# Changes at the interface between a minibinder and the putative oxidoreductase MSMEI_2347

A binder at this site must pair with the backbone of a strand, cover the aromatic side chains of a neighbouring helical surface, and accommodate the charged and polar groups around both. The target is the putative oxidoreductase MSMEI_2347 from Lactobacillales, and the sequence may represent one domain of it.

Target sequence: MFPETRHFSAGVVHQINDLVQTQQVVEDGLEVGYRLVDTAQVYGNEQAVGDAIKHSNIPREDIFVTSKIWVDDYGYDATLKAFDETMKKLQLDYLDLYLIHKPYNDYYGTWRAMERLYKEGRMRQQLLERTSS

Starting binder sequence: EEIVEKEIEISEDPSLEEILEKMSNATGLDVYSPKVDWSINYMPGVVRVKVYDKENNITYLLKMRKVQ

Computed backbone of the complex, before any changes:
């Protein structure tokens, strides 16, 4: 399902320092049938992505939303705070997927925080990825 | 590329340490080596793990089924 669903990455628009433009691009993607929305804390555009999803009027369960925690906020307590901020900006009750992209710093603490959030129903999946180029 | 699929058992509420240990045992690889890439996806009822051995071009797809 998800690997073959049309995917929209908000990362493409993170270079645009205009949240109105970011919102419009995501809304246009949703209108043409994209249902996988990928953003991240470090992109700085989660609020615009959240506004676009809310404005779309597409049922929440029909959109798969991904975000990612940034290495500066790894650790148990920092992750809980960063997640709260991400969810406020996205204006969502749950996240479909939350990613740890680099196993740096206290990513064990971050994973434990994500396990708690998962058990509380705040996220549907969590992913820890290690890629060495 | 070679793809190896394995289904293994894991604790009902596994720690990250247990998941990493199971990965090492199932693949025989050092999961901390720069020659190994991997991902761990924690999902309802299952932990899905992909381990890529760059040196031998082998991908392990591990399905860790939760058991009591």

None of these binders has been made or assayed; all structures and effects on binding are computed.

In the starting model, the binder's second strand runs along the target strand, with binder W38, I40 and Y42 forming backbone hydrogen bonds to target R130, L128 and Q126, respectively. The binder's first helix rests against target Y107, Y108 and W111. Each mutant is built from and compared with the reference, meaning the best design so far.

## L16K and E17R

In the binder's first helix, L16 sits against target Y107, Y108, W111 and L128, while E17 touches Y108. With both made basic, predicted affinity falls steeply. No reliable bound arrangement emerges. A charge among these nonpolar groups is a plausible cause, although the two changes are not separated.

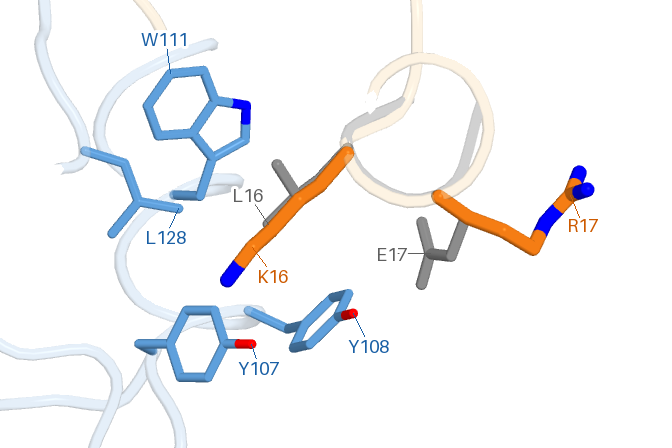
L16K and E17R overlaid on the reference pose near target Y107, Y108, W111 and L128, with old side chains gray, new ones orange and target residues blue. Throughout, dashed lines are the polar contacts of just the one model drawn; the description keeps to bonds found in a majority of the models.

## D13E and P34F

Both changes lie in binder loops, where D13 forms a salt bridge with target K119 and P34 grazes target R130 and S132. This mutant is far inferior by the score, and its placement on the target is uncertain. Replacing a rigid proline with a bulky phenylalanine may reshape the loop, but no contacts confirm this.

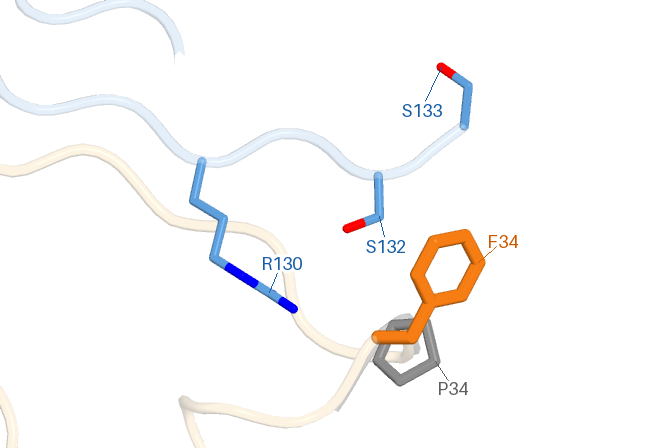
P34F overlaid on the reference pose beside target R130, S132 and S133.

## S33Y

The backbone of binder loop residue S33 hydrogen-bonds to target R130. Tyrosine here is expected to hurt greatly, and the model settles on no dependable complex. The loop may lack room for a large side chain in its bound shape.

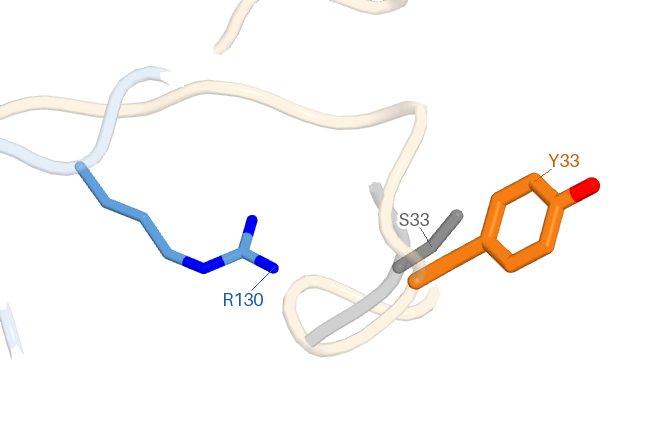
S33Y superimposed on the reference pose next to target R130.

## I40Y

Binder I40, in the second strand, contacts target W111 and pairs with the backbone of target L128. Predicted affinity is lower with tyrosine. Both interactions persist, so the contacts do not explain the loss; perhaps the larger, more polar ring fits less well against W111.

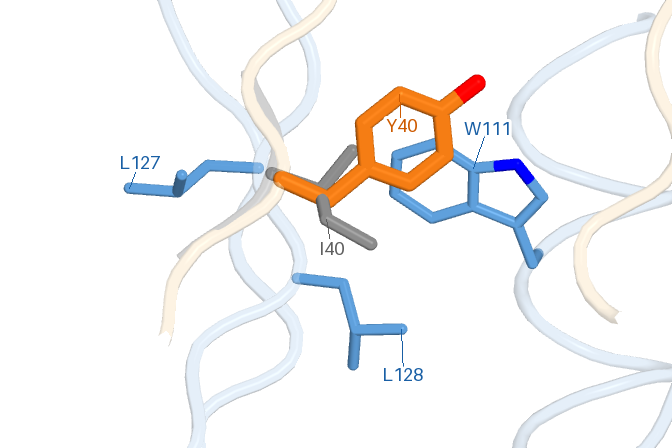
I40Y with target W111, L127 and L128.

## D37N

On the same binder strand, D37 lies against target T131 and hydrogen-bonds to the backbone of target S132. Predicted affinity is about the same with asparagine, and the change is not kept. N37 makes the same contacts, suggesting that they do not require a negative charge.

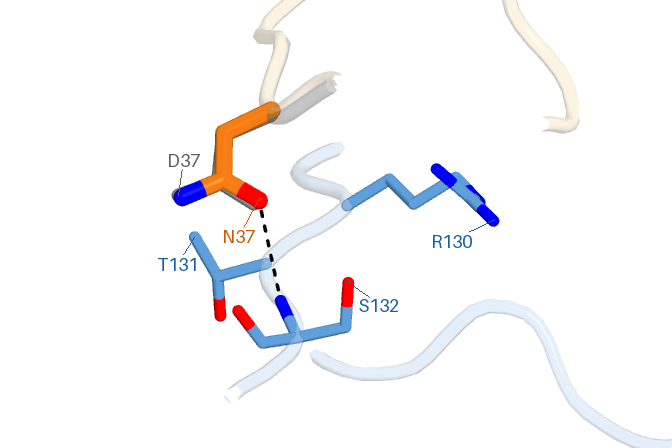
D37N with target R130, T131 and S132.

## E17M and Y42F

Binder E17 touches target Y108. Binder Y42, in the second strand, meets target W111, Y118 and Q126 and pairs with the Q126 backbone. Together the changes are expected to hurt. Both new residues retain these contacts, but binder K54 loses its hydrogen bond to the backbone of target S132. That loss may contribute, though it cannot be traced to either change.

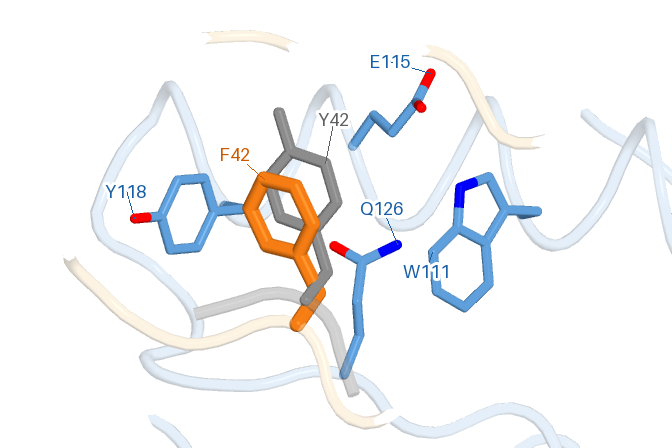
Y42F among target W111, E115, Y118 and Q126.

## Y32D and Y42G

Binder loop residue Y32 hydrogen-bonds through its backbone to target R130, while binder Y42 rests on target W111, Y118 and Q126. Predicted affinity rises when both tyrosines are replaced, and this mutant becomes the reference.

D32 keeps the bond to R130, and G42 keeps its backbone pairing with Q126 while giving up the side-chain packing. Elsewhere, binder I19 now reaches target W111, binder I40 packs against target L128, and binder N41 bonds to the Q126 backbone. Removing the ring at 42 may let the binder settle closer, and an acid at 32 may suit the positive R130. Either could account for the gain.

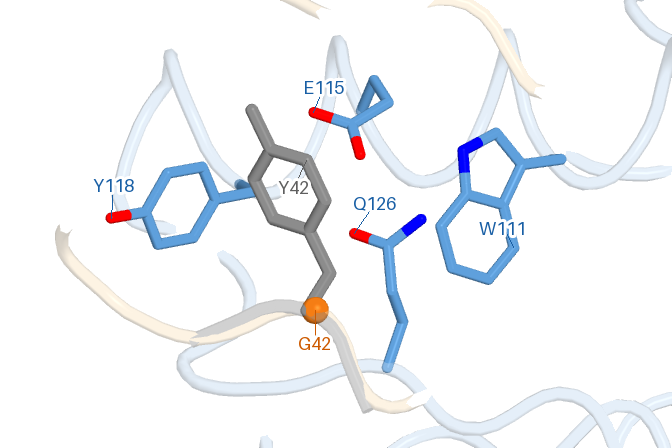
Y42G among target W111, E115, Y118 and Q126.

## L16A and V31T

Binder L16 contacts target Y107, Y108, W111 and L128, whereas loop residue V31 only brushes target R130. The double mutant is inferior by the score. A16 loses Y107 and L128, and T31 remains marginal. Binder P14 gains a backbone hydrogen bond to W111, binder W38 touches target E129, and binder N41 shifts its hydrogen bond from target Q126 to Q125. These adjustments probably fail to offset the smaller nonpolar surface at 16, although V31T may contribute.

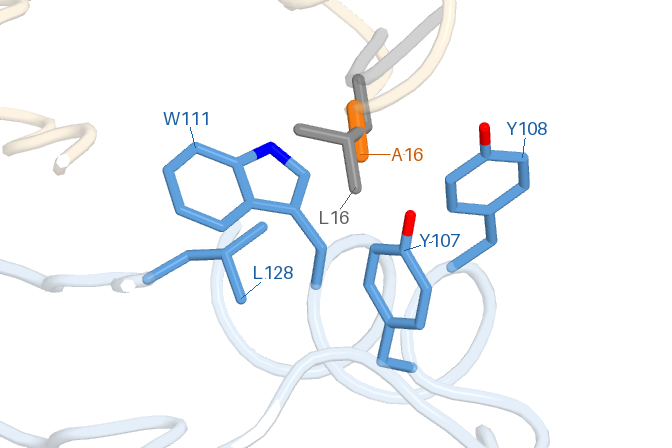
L16A facing target Y107, Y108, W111 and L128.

## E12K

Binder E12 lies in a loop and has no persistent contact with the target. Reversing its charge leaves predicted affinity essentially level, so the reference stands. K12 also finds no steady partner, which probably explains the indifference.

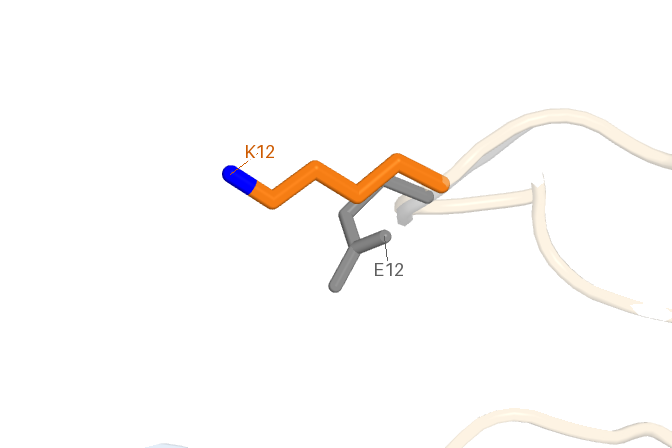
E12K, with no target residue near enough to be drawn.

## L16P and K54E

Binder L16 occupies the patch formed by target Y107, Y108, W111 and L128, and binder loop residue K54 hydrogen-bonds to target S132. Predicted affinity is much lower after these changes. P16 reaches only Y108 and W111, E54 scarcely meets S132, and binder N41 loses its bond to the target Q126 backbone. Reduced packing, proline's effect on the helix and the lost hydrogen bonds could all play a part.

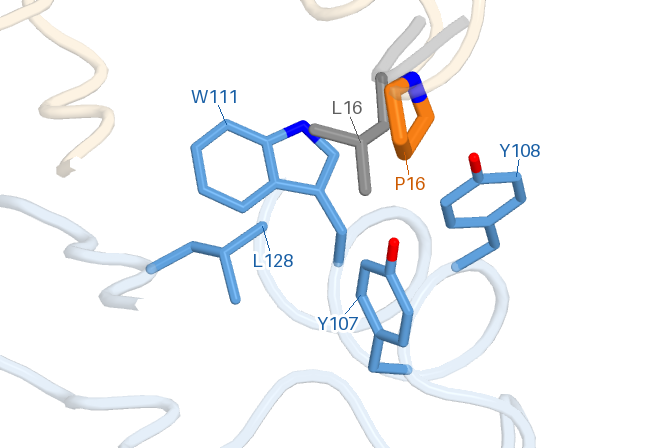
L16P facing target Y107, Y108, W111 and L128.

## S33V and M43Q

Binder S33 bonds through its backbone to target R130, and M43, in the binder's second strand, leans on target Q125. The pair of changes is expected to hurt severely. No bound position can be assigned with confidence. As with tyrosine, the loop may tolerate a bulkier residue at 33 poorly, but M43Q could also be responsible.

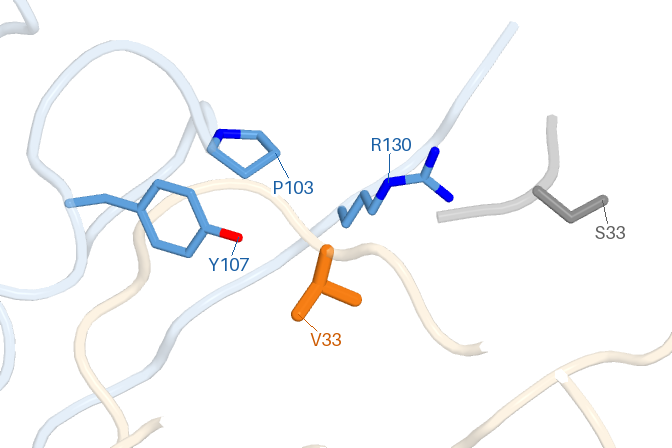
S33V overlaid on the reference pose near target P103, Y107 and R130.

## W38D

Binder strand residue W38 lies across target L128 and R130 and pairs with the R130 backbone. With aspartate in its place, predicted affinity falls sharply. The modelled complex is too uncertain for its contacts to be read. In this sequence background, nothing appears to compensate for removing the large ring.

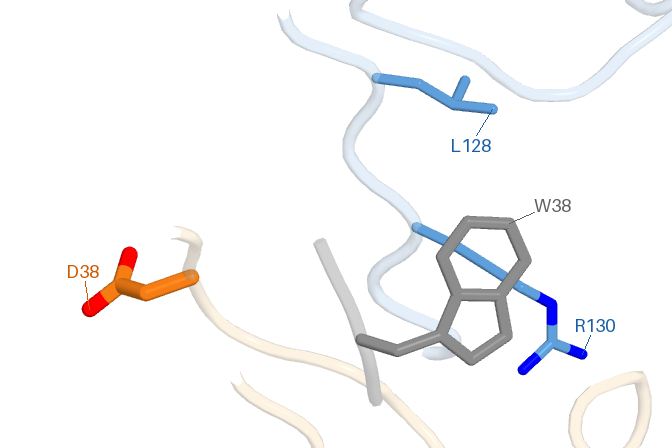
W38D superimposed on the reference pose beside target L128 and R130.

## D13E and V36I

In the current reference, binder D13 makes only glancing contact with target K119, and binder strand residue V36 bonds through its backbone to target R130. The mutant is comparable by the score and is not carried forward. E13 forms a salt bridge with K119, and I36 retains the backbone bond. The bridge may be worth little because water competes for both charges, or the two changes may offset each other.

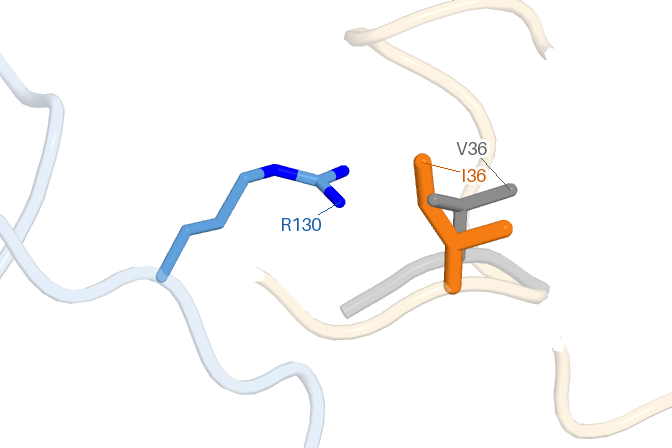
V36I next to target R130.

## E2K

E2, in the binder's first strand, has no steady partner on the target. Lysine is expected neither to help nor to hurt, and the reference is unchanged. K2 likewise makes no lasting contact, consistent with a position outside the interface.

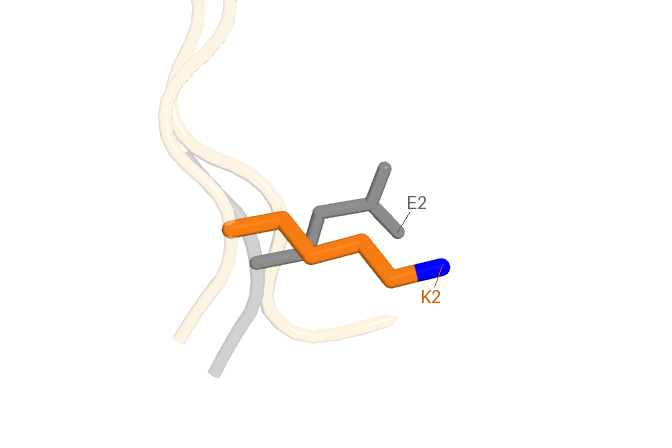
E2K, with no target residue within drawing range.

## L16I

This change alters only the branching of binder L16, which touches target Y107, Y108, W111 and L128. Predicted affinity falls. I16 keeps the other contacts but no longer reaches Y107, suggesting that the patch selects for shape as well as nonpolar character.

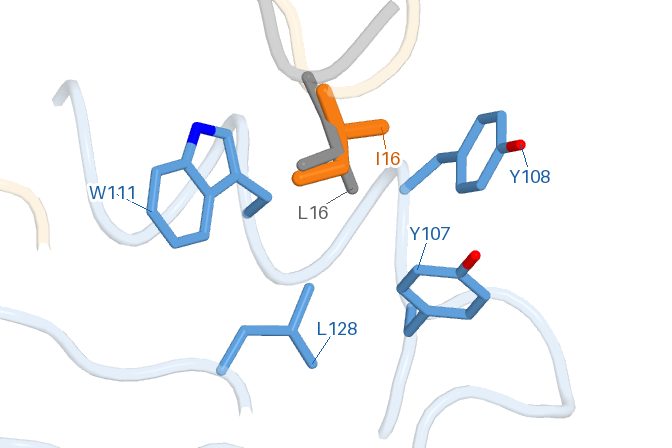
L16I facing target Y107, Y108, W111 and L128.

## N41L and G42W

Binder N41 rests on target L127, and both it and binder G42 hydrogen-bond to the backbone of target Q126. By the score, this mutant is inferior to the reference. L41 keeps the L127 contact but loses the hydrogen bond. W42 retains the backbone pairing and packs against target W111, Y118 and Q126, while binder I19 loses W111. A large ring at 42 may hold the binder helix away, although the lost polar group at 41 is also a plausible cause.

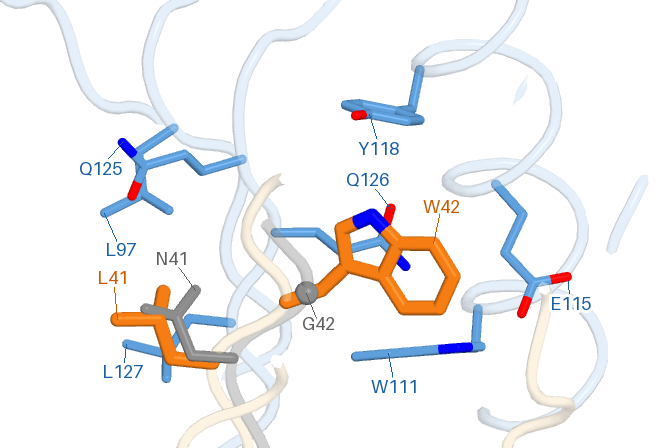
N41L and G42W with target W111, Y118, Q125, Q126 and L127.

## N41H

Here binder N41, which touches target L127 and bonds to the target Q126 backbone, changes alone. Predicted affinity is higher with histidine, and the mutant becomes the reference. H41 stays against L127 and hydrogen-bonds to target Q125 instead. Its ring may offer a broader packing surface while still satisfying a polar neighbour.

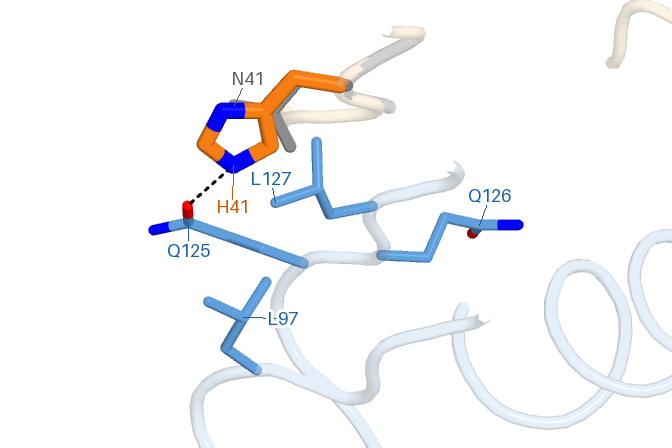
N41H with target L97, Q125, Q126 and L127.

## P14L and L16M

Binder loop residue P14 lightly touches target W111 and E115, and binder L16 contacts target Y107, Y108, W111 and L128. The combination is expected to hurt. Both replacements keep the same partners, and binder H41 adds packing against target Q125, so the contacts leave the result unexplained. Greater flexibility in the loop or the methionine side chain may carry a cost.

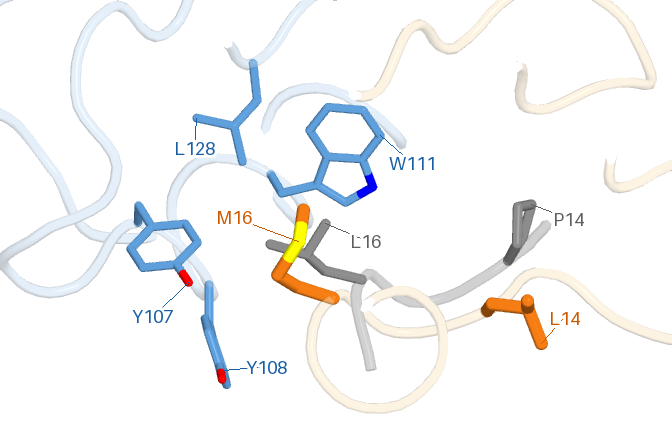
P14L and L16M near target Y107, Y108, W111 and L128.

## W38D and V46N

Binder W38 covers target L128 and R130 and pairs with the R130 backbone, while V46, in the binder's third strand, has no stable target contact. Predicted affinity rises, and both changes enter the reference.

D38 gives up L128 but keeps the packing and backbone pairing with R130, and adds a salt bridge to it. Binder D32 also forms a salt bridge with R130 and binder L20 packs against it, while the backbone bonds from binder D32, S33 and V36 to that arginine disappear. N46 makes no steady target contact.

Charge pairing around R130 plausibly supplies the gain. However, W38D alone is strongly unfavourable in the earlier background, so its effect appears to depend on V46N, H41 or both, in a way the contacts do not explain.

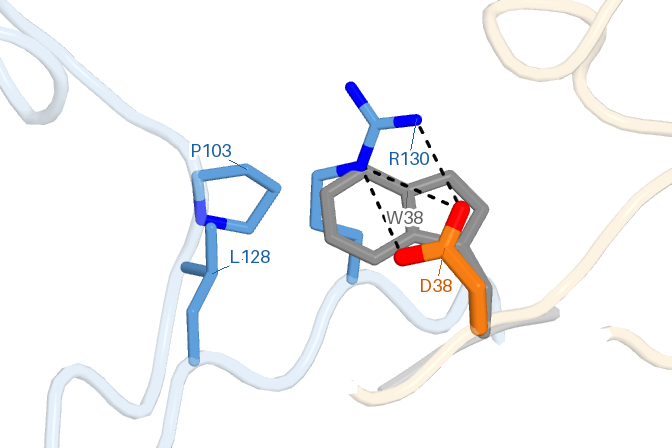
W38D with target P103, L128 and R130.

## Y32D, W38D, N41H, Y42G and V46N together

The best design overall carries these five changes. Its predicted affinity is far higher than that of the starting binder, and its interface is modelled with confidence.

Final binder sequence: EEIVEKEIEISEDPSLEEILEKMSNATGLDVDSPKVDDSIHGMPGNVRVKVYDKENNITYLLKMRKVQ

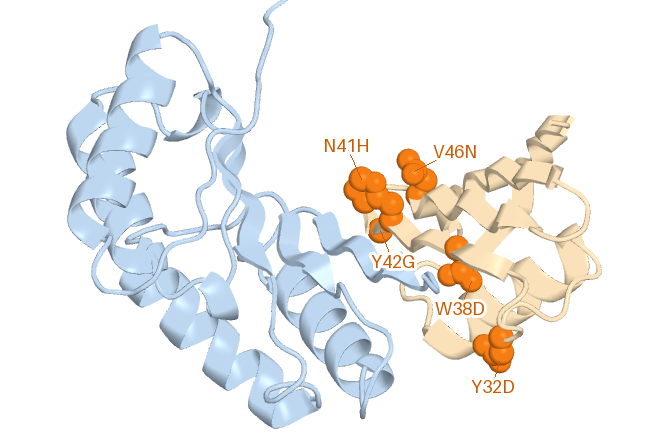
The whole final complex, with the target pale blue, the binder pale orange and side chains that differ from the start shown as orange spheres.

The predictions favor a binder whose positions 38, 40 and 42 pair with the target strand while its helix covers target Y107, Y108 and W111. Leucine is preferred at binder position 16, supported by nonpolar I19 and L20, and isoleucine is preferred to tyrosine at 40. Position 41 favors histidine, which can both pack and hydrogen-bond. Glycine at 42 and acids at 32 and 38, facing target R130, are favored in combination, but none is shown to help alone.

The predictions argue against a charged, shortened or differently shaped side chain at binder position 16 and against added bulk in the loop at 33 and 34, although much of this evidence comes from paired changes. They also disfavor W38D without its accompanying changes. Charge at binder positions 2, 12 and 37 makes little predicted difference.